Designing a minibinder against a DUF1579 domain-containing protein

The target is a DUF1579 domain-containing protein from a Planctomycetaceae bacterium, possibly just one domain of it. The site spans strands and loops rich in aromatic and other nonpolar side chains.

Target sequence: MKMMRLLILAAFLLTSATGFSNASAEDLSGAWKGTWSNSNNRHTGPLRGRFIALNDSQYRAIFRGRFFGILPFRYAVVLDAAEQEDGSIRLRGSTFVSRLYGTFDYDATVRDGHFESTYTSSRFEGTFSMDRRSTRRK

Starting binder, a helical chain of 69 residues: SEIEEVIEEVMKILEKHGLKDELEMFKQVAEQVESVEDLIEVIEILIQNLGDGEYTEELEEILEELIGQ

Predicted structure:
């Protein structure tokens, strides 16, 4: 069937022209640096963050910090992203940390390269505050 | 004091299980502990760094006791 083969080739060419673009949402990728704080014990310390896009509306966030400047901790959470009317990105998510520490709820905003979040649980609350680090050519 | 007794108990658990690097880190951190709230956070983060093992239940029992205060 010569006509059937021509239709298949035309359909293939049309489908191949639908090239994929990932430039639909604000790119939160890169290195983020700042501070964490805990309202219950009043300690603060260094924090680093990284965001990995899972899809158009979700990011895996990885937070790394140090307690007492020595003891490293790491938290990971999937955050649901929503663009606000003012152009900022709201990020929300929850993760189970441990039976004794409980579930941490995050509520964050990204604006102008600044990330600000609360974290709350039944026992603890505090903030994560970070700025996106610029890339350096050295 | 209770804080010092808990610190010693955690060190014994780490030593018993041959966790030498974690023991040395805990000793340094323990010098800065001033409250039960400090201990709770330190031990939780310590468990996170260690991962699952026979020591996990032992450390969680200490946490439960501290949290119940």
């Amino acid at each position: 069937m010569k006509m059937m083969r021509l239709l298949i080739l035309a359909a293939f060419l049309l489908t191949s022209a639908t090239g994929f673009s990932n430039a639909s949402a604000e790119d939160l990728s890169g290195a983020w640096k700042g501070t964490w704080s805990n309202s219950n014990n009043r300690h603060t310390g260094p924090l680093r963050g990284r965001f990995i896009a899972l899809n158009d509306s979700q990011y895996r966030a990885i937070f790394r910090g140090r307690f007492f400047g020595i003891l490293p901790f790491r938290y990971a959470v999937v955050l649901d992203a929503a663009e606000q009317e003012d152009g900022s990105i709201r990020l929300r998510g929850s993760t189970f940390v441990s039976r004794l520490y409980g579930t941490f709820d995050y509520d964050a905003t990204v604006r102008d390269g600044h990330f600000e979040s609360t974290y709350t649980s039944s026992r603890f609350e505090g903030t994560f505050s970070m700025d996106r680090r610029s890339t350096r050519r050295k | 004091s209770e804080i010092e007794e808990v610190i010693e108990e955690v060190m014994k658990i780490l030593e018993k299980h041959g966790l030498k690097d974690e023991l040395e880190m805990f000793k340094q951190v323990a010098e800065q502990v001033e409250s039960v709230e400090d201990l709770i956070e330190v031990i939780e983060i310590l468990i996170q760094n260690l991962g699952d093992g026979e020591y996990t239940e032992e450390l969680e029992e200490i946490l439960e006791e501290l949290i119940g205060q």

Binder helix 2 lies against target F68, I70 and L71. Helix 3 reaches from this nonpolar patch to target Y101 and F124, while helix 4 meets target R99, L100 and R123. All structures and outcomes are computed rather than measured, with each change judged by its predicted interface. Every swap is made in the binder, starting from the best version so far, called the working design.

Trial 1. What happens with E44->M in helix 3, I67->F in helix 4 and Q69->S at the tail? Result: The set is predicted to be neutral, so the working design stays. Methionine gives up a hydrogen bond to target S98 but gains target F124 and a backbone hydrogen bond to Y101. Phenylalanine keeps target R123 and loses L100. Gains and losses may cancel.

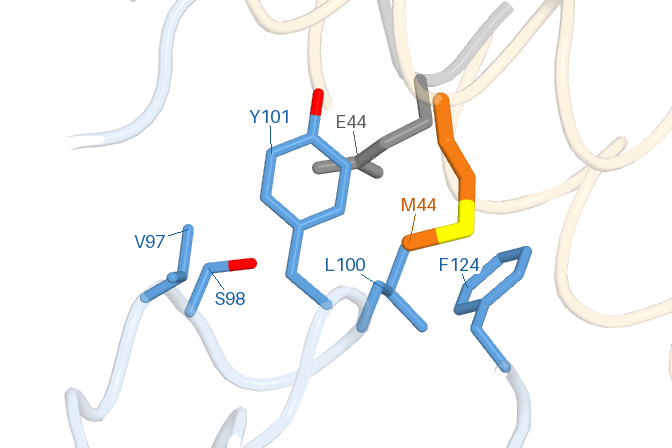
E44->M is shown near target S98, Y101 and F124, with the old side chain gray, the new one orange and target residues blue. Dashes in these pictures mark polar contacts in a single prediction; the text follows the consensus of the predictions, so the two can differ.

Trial 2. How does helix 3 take E37->Q, D38->S and N49->T? Result: Predicted affinity falls sharply, and the swaps are dropped. The original residues touch target N41 and hydrogen-bond to target H43 and the P72 backbone, respectively. Serine and threonine may be too short to keep those bonds, but the variant cannot be placed reliably enough to tell.

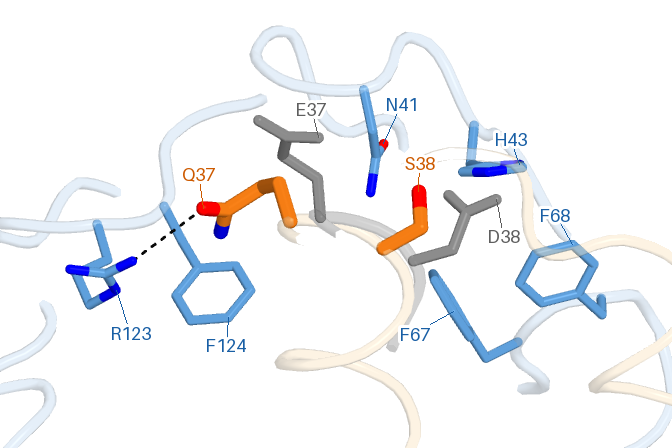
D38->S and E37->Q are shown with target N41, H43 and F68.

Trial 3. What about V33->A in a loop, with I45->F in helix 3? Result: This pair comes out far behind in the prediction and is discarded. Binder V33 only grazes target F68, whereas I45 nestles among target F67, L71 and F73. A rigid ring may fit poorly there, though the new binding arrangement is uncertain.

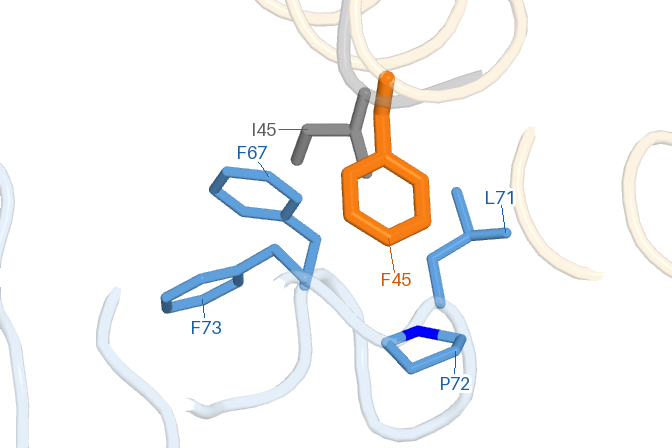
I45->F is shown among target F67, L71 and F73.

Trial 4. And if I45->R accompanies E60->K and I67->N in helix 4? Result: Predicted affinity is much lower, and nothing is kept. No dependable complex emerges. Arginine would put a charge in the nonpolar surroundings of binder I45, a plausible cost, but the other swaps also replace residues that rest on target L100.

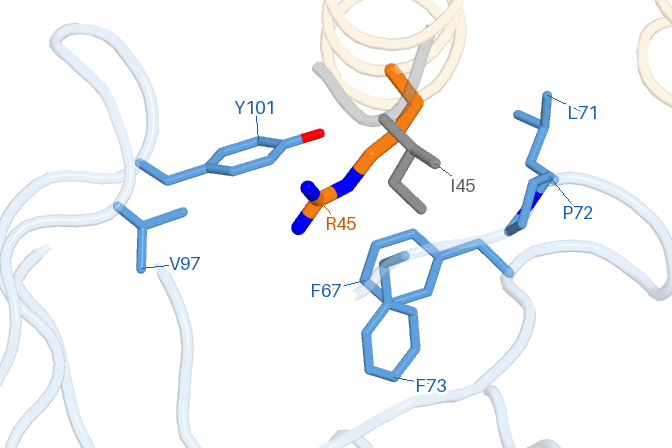
I45->R is shown with target F67, L71, F73 and Y101.

Trial 5. What do two serines, D38->S and E60->S, do? Result: They are predicted to be strongly deleterious and are left behind. Binder D38 bonds to target H43 and touches F68, while binder E60 touches target L100. The variant's placement is unclear, as in trial 2, which casts suspicion on the shared D38->S without isolating it.

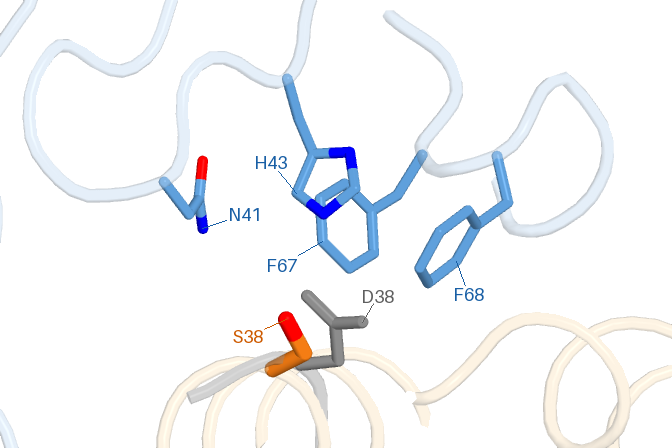
D38->S is shown beside target H43 and F68.

Trial 6. Where do M25->L in helix 2, and E44->M and Q48->N in helix 3, lead? Result: Predicted affinity rises greatly, and this becomes the working design. Binder L25 still meets target L71, and N48 preserves the hydrogen bond to the target's R74 backbone. Binder M44 trades the bond to target S98 for contact with both Y101 and F124, rings that suit a flexible nonpolar chain. Yet E44->M also appears in the neutral first trial, so it cannot take sole credit.

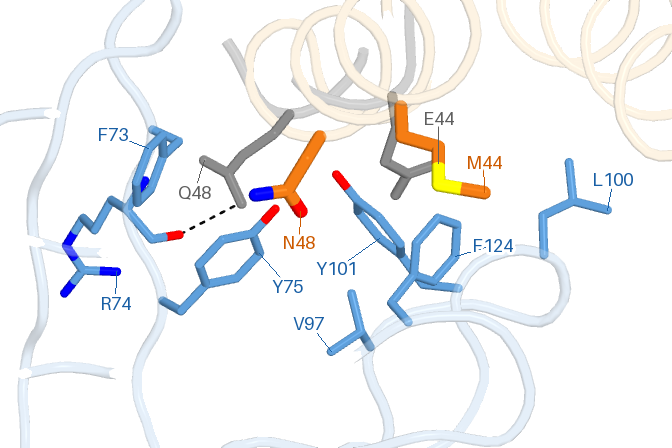
E44->M and Q48->N are shown with target R74, Y101 and F124.

Trial 7. How do V29->I, I45->S and E64->M, one in each contacting helix, fare? Result: The variant lands far behind in the prediction and is set aside. Its position on the target is unresolved. Serine probably underfills the space that binder I45 occupies, and methionine cannot reproduce the salt bridge from binder E64 to target R99.

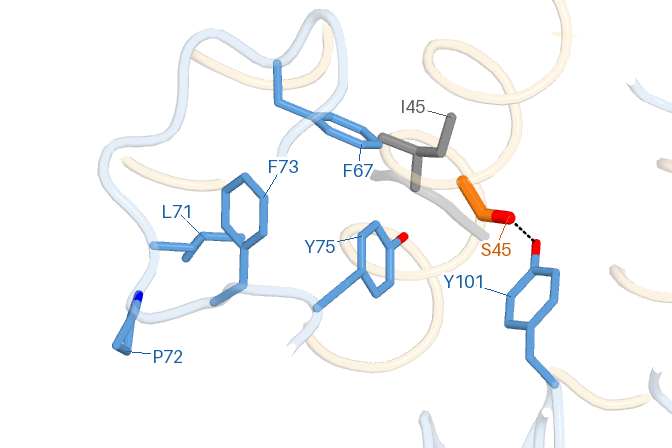
I45->S is shown with target F67, L71 and F73.

Trial 8. What follows from Q32->L, E41->W and E60->A, across the same helices? Result: Predicted affinity is lower, so the working design stands. Leucine still touches target F68. Tryptophan reaches target F124 but forfeits a hydrogen bond to N38, and alanine loses a salt bridge to target R99 and most contact with L100. The extra nonpolar contact apparently fails to repay those losses.

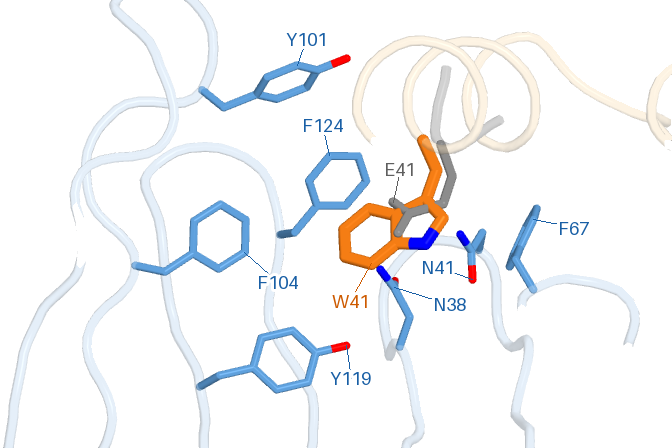
E41->W is shown with target N38, F67 and F124.

Trial 9. Suppose helix 3 takes E37->R and V42->P, and helix 4 takes L63->Y? Result: Predicted affinity falls steeply, and all three are rejected. Arginine lets go of target N40 and N41. Proline keeps target F67 but loses valine's contacts with F68 and L71, and lacking a backbone NH, it may also distort the helix. Tyrosine adds target R123 to its L100 contact, without rescuing the set.

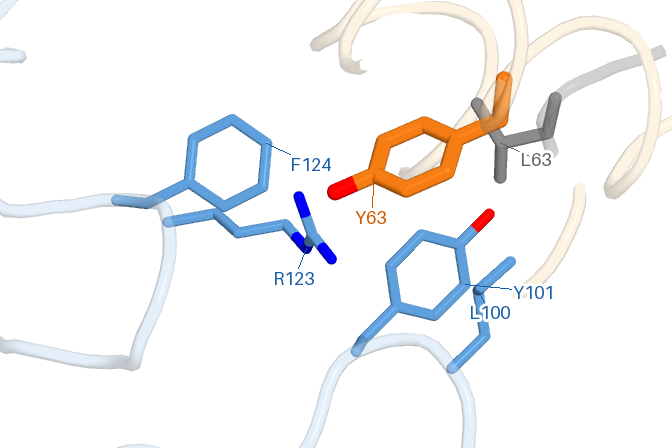
L63->Y is shown near target L100 and R123.

Trial 10. What is the effect of I45->Y, E64->L and Q69->E? Result: The combination is predicted to be highly deleterious and is not kept. Tyrosine forms hydrogen bonds with target P72 and Y101 but loses F73, and the binder shifts, suggesting that the ring does not fit the original arrangement. Leucine loses both target R99 and L100. New hydrogen bonds need not mean a better interface.

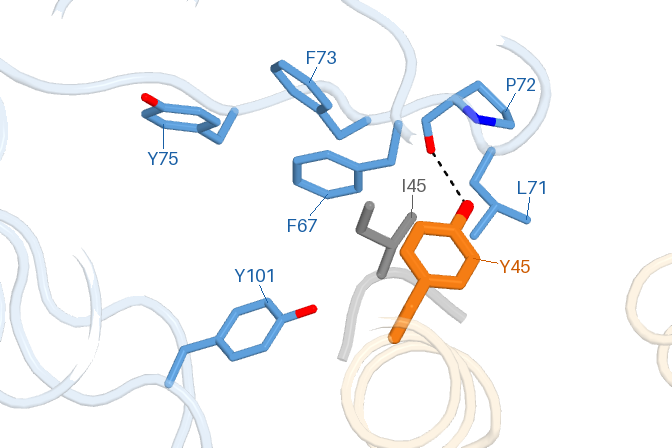
I45->Y is shown with target F67, L71, P72 and Y101.

Trial 11. How about D38->H, N48->T and N49->W, all in helix 3? Result: Predicted affinity is far lower, leaving the working design unchanged. The original residues hydrogen-bond to target H43 and the backbones of R74 and P72. Such bonds demand precise reach and direction, which the replacements may lack, though there is no trustworthy structure to check.

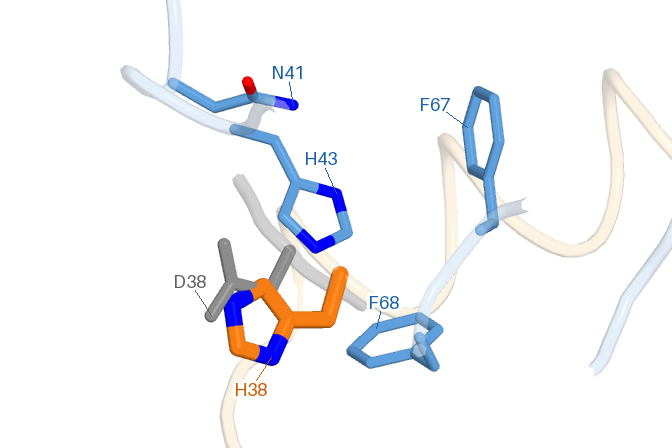
D38->H is shown next to target H43 and F68.

Trial 12. What comes of E2->I in helix 1, Q32->K in helix 2 and I67->F in helix 4? Result: This set comes out ahead in the prediction and becomes the working design. Binder position 2 makes no lasting contact either way. Lysine's long chain touches target I70 as well as F68, and phenylalanine adds target Y101 while keeping R123. Broader packing may explain the gain, although I67->F was also part of the neutral first trial.

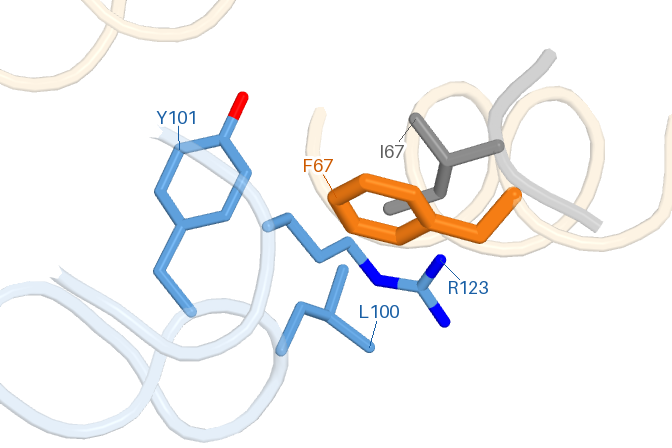
Binder I67->F is shown with target L100, Y101 and R123.

Trial 13. What if Q28->R and V29->A in helix 2 join E37->M in helix 3? Result: Predicted affinity falls, and the swaps are dropped. Arginine settles against target I70 and methionine adds target N40. Alanine, however, only brushes target F68 and I70 and loses L71, as does binder L25. Thinner coverage of this nonpolar patch is the likely cost.

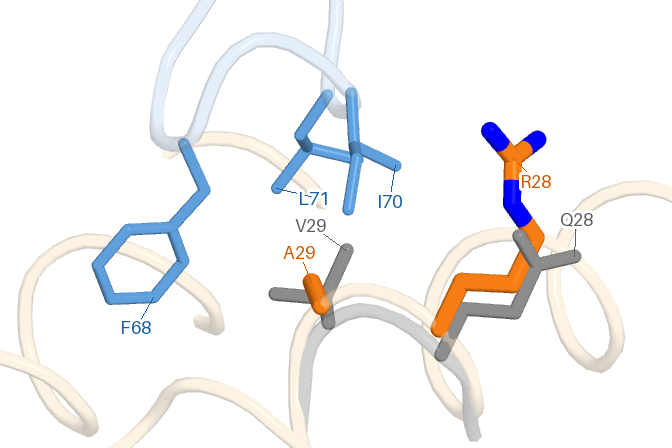
V29->A and Q28->R are shown with target F68, I70 and L71.

Trial 14. How does the design respond to I47->Q in helix 3 and L63->A in helix 4? Result: The pair is predicted to be beneficial and enters the working design. Binder I47 has no stable target contact, whereas glutamine lies against target Y101 and hydrogen-bonds to it. Alanine retains little of leucine's contact with target L100. The new bond may outweigh that loss, or the smaller residue may make room for glutamine.

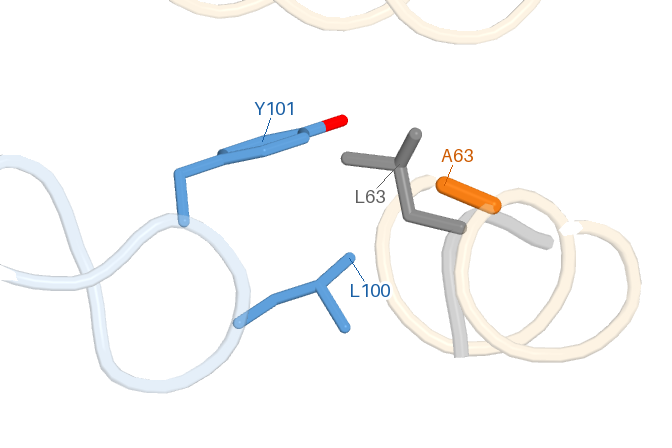
L63->A is shown beside target L100 and Y101.

Trial 15. What happens when two glutamates turn nonpolar, through E37->L and E64->F? Result: The variant comes out behind in the prediction and is discarded. Leucine keeps target N41 but loses N40. Phenylalanine gives up the salt bridge to target R99 and scarcely reaches L100, while binder Q47 parts from target Y101. Lost polar interactions plausibly account for the decline.

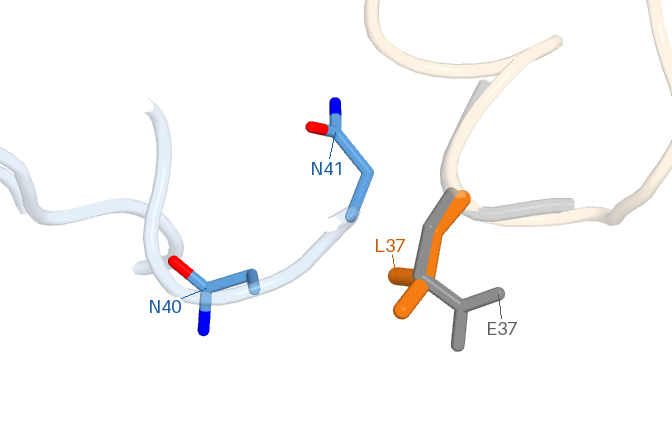
E37->L is shown with target N40 and N41.

Trial 16. How do Q28->R, V29->A and E37->M fare with binder Q47 and A63 now in place? Result: Predicted affinity is again lower, and the working design holds. Methionine now reaches target F124 too, and arginine meets target I70, but alanine once more loses target L71 and only skims F68 and I70. The repeat is consistent with a need for valine's bulk, though the three swaps are never separated.

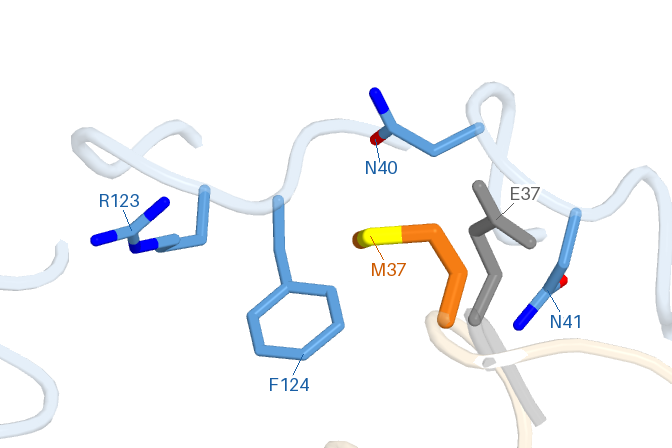
E37->M is shown with target N40, N41 and F124.

The best design overall comes from trial 14, and its predicted affinity is far higher than that of the start. It carries E2->I, M25->L, Q32->K, E44->M, I47->Q, Q48->N, L63->A and I67->F.

Final sequence: SIIEEVIEEVMKILEKHGLKDELELFKQVAEKVESVEDLIEVIMILQNNLGDGEYTEELEEIAEELFGQ

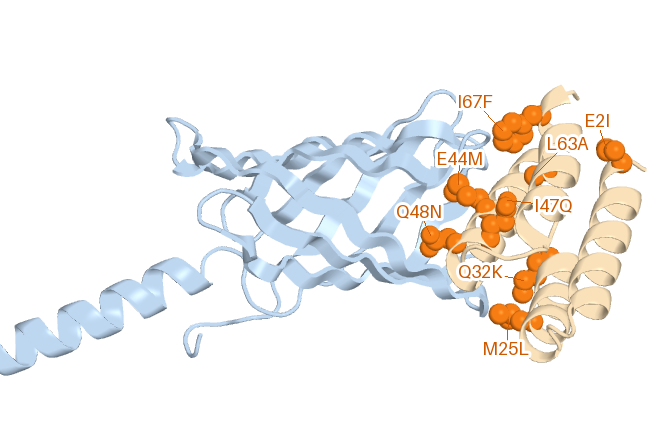
The final complex is shown with the target pale blue, the binder pale orange and the side chains that differ from the start as orange spheres.

What, then, does this target want? Since the swaps always come in groups, each preference is an inference. The predictions favor medium-sized aliphatic residues, binder L25, V29, V42 and I45, over the patch formed by target F67, F68, I70, L71 and F73. Around target Y101, they favor designs with a flexible nonpolar M44, a hydrogen-bonding Q47 and an aromatic residue at binder position 67. They also favor keeping the polar anchors: binder D38 to target H43, binder E41 to target N38, binder N48 and N49 to the target backbone, and binder E64 to target R99.

The predictions disfavor every set that puts an aromatic, charged or small polar residue at binder position 45, or that replaces binder E37, D38, N49, E60 or E64. They likewise argue against shrinking binder V29, placing proline within helix 3, or trading a hydrogen bond or salt bridge for bulk at binder position 41 or 64.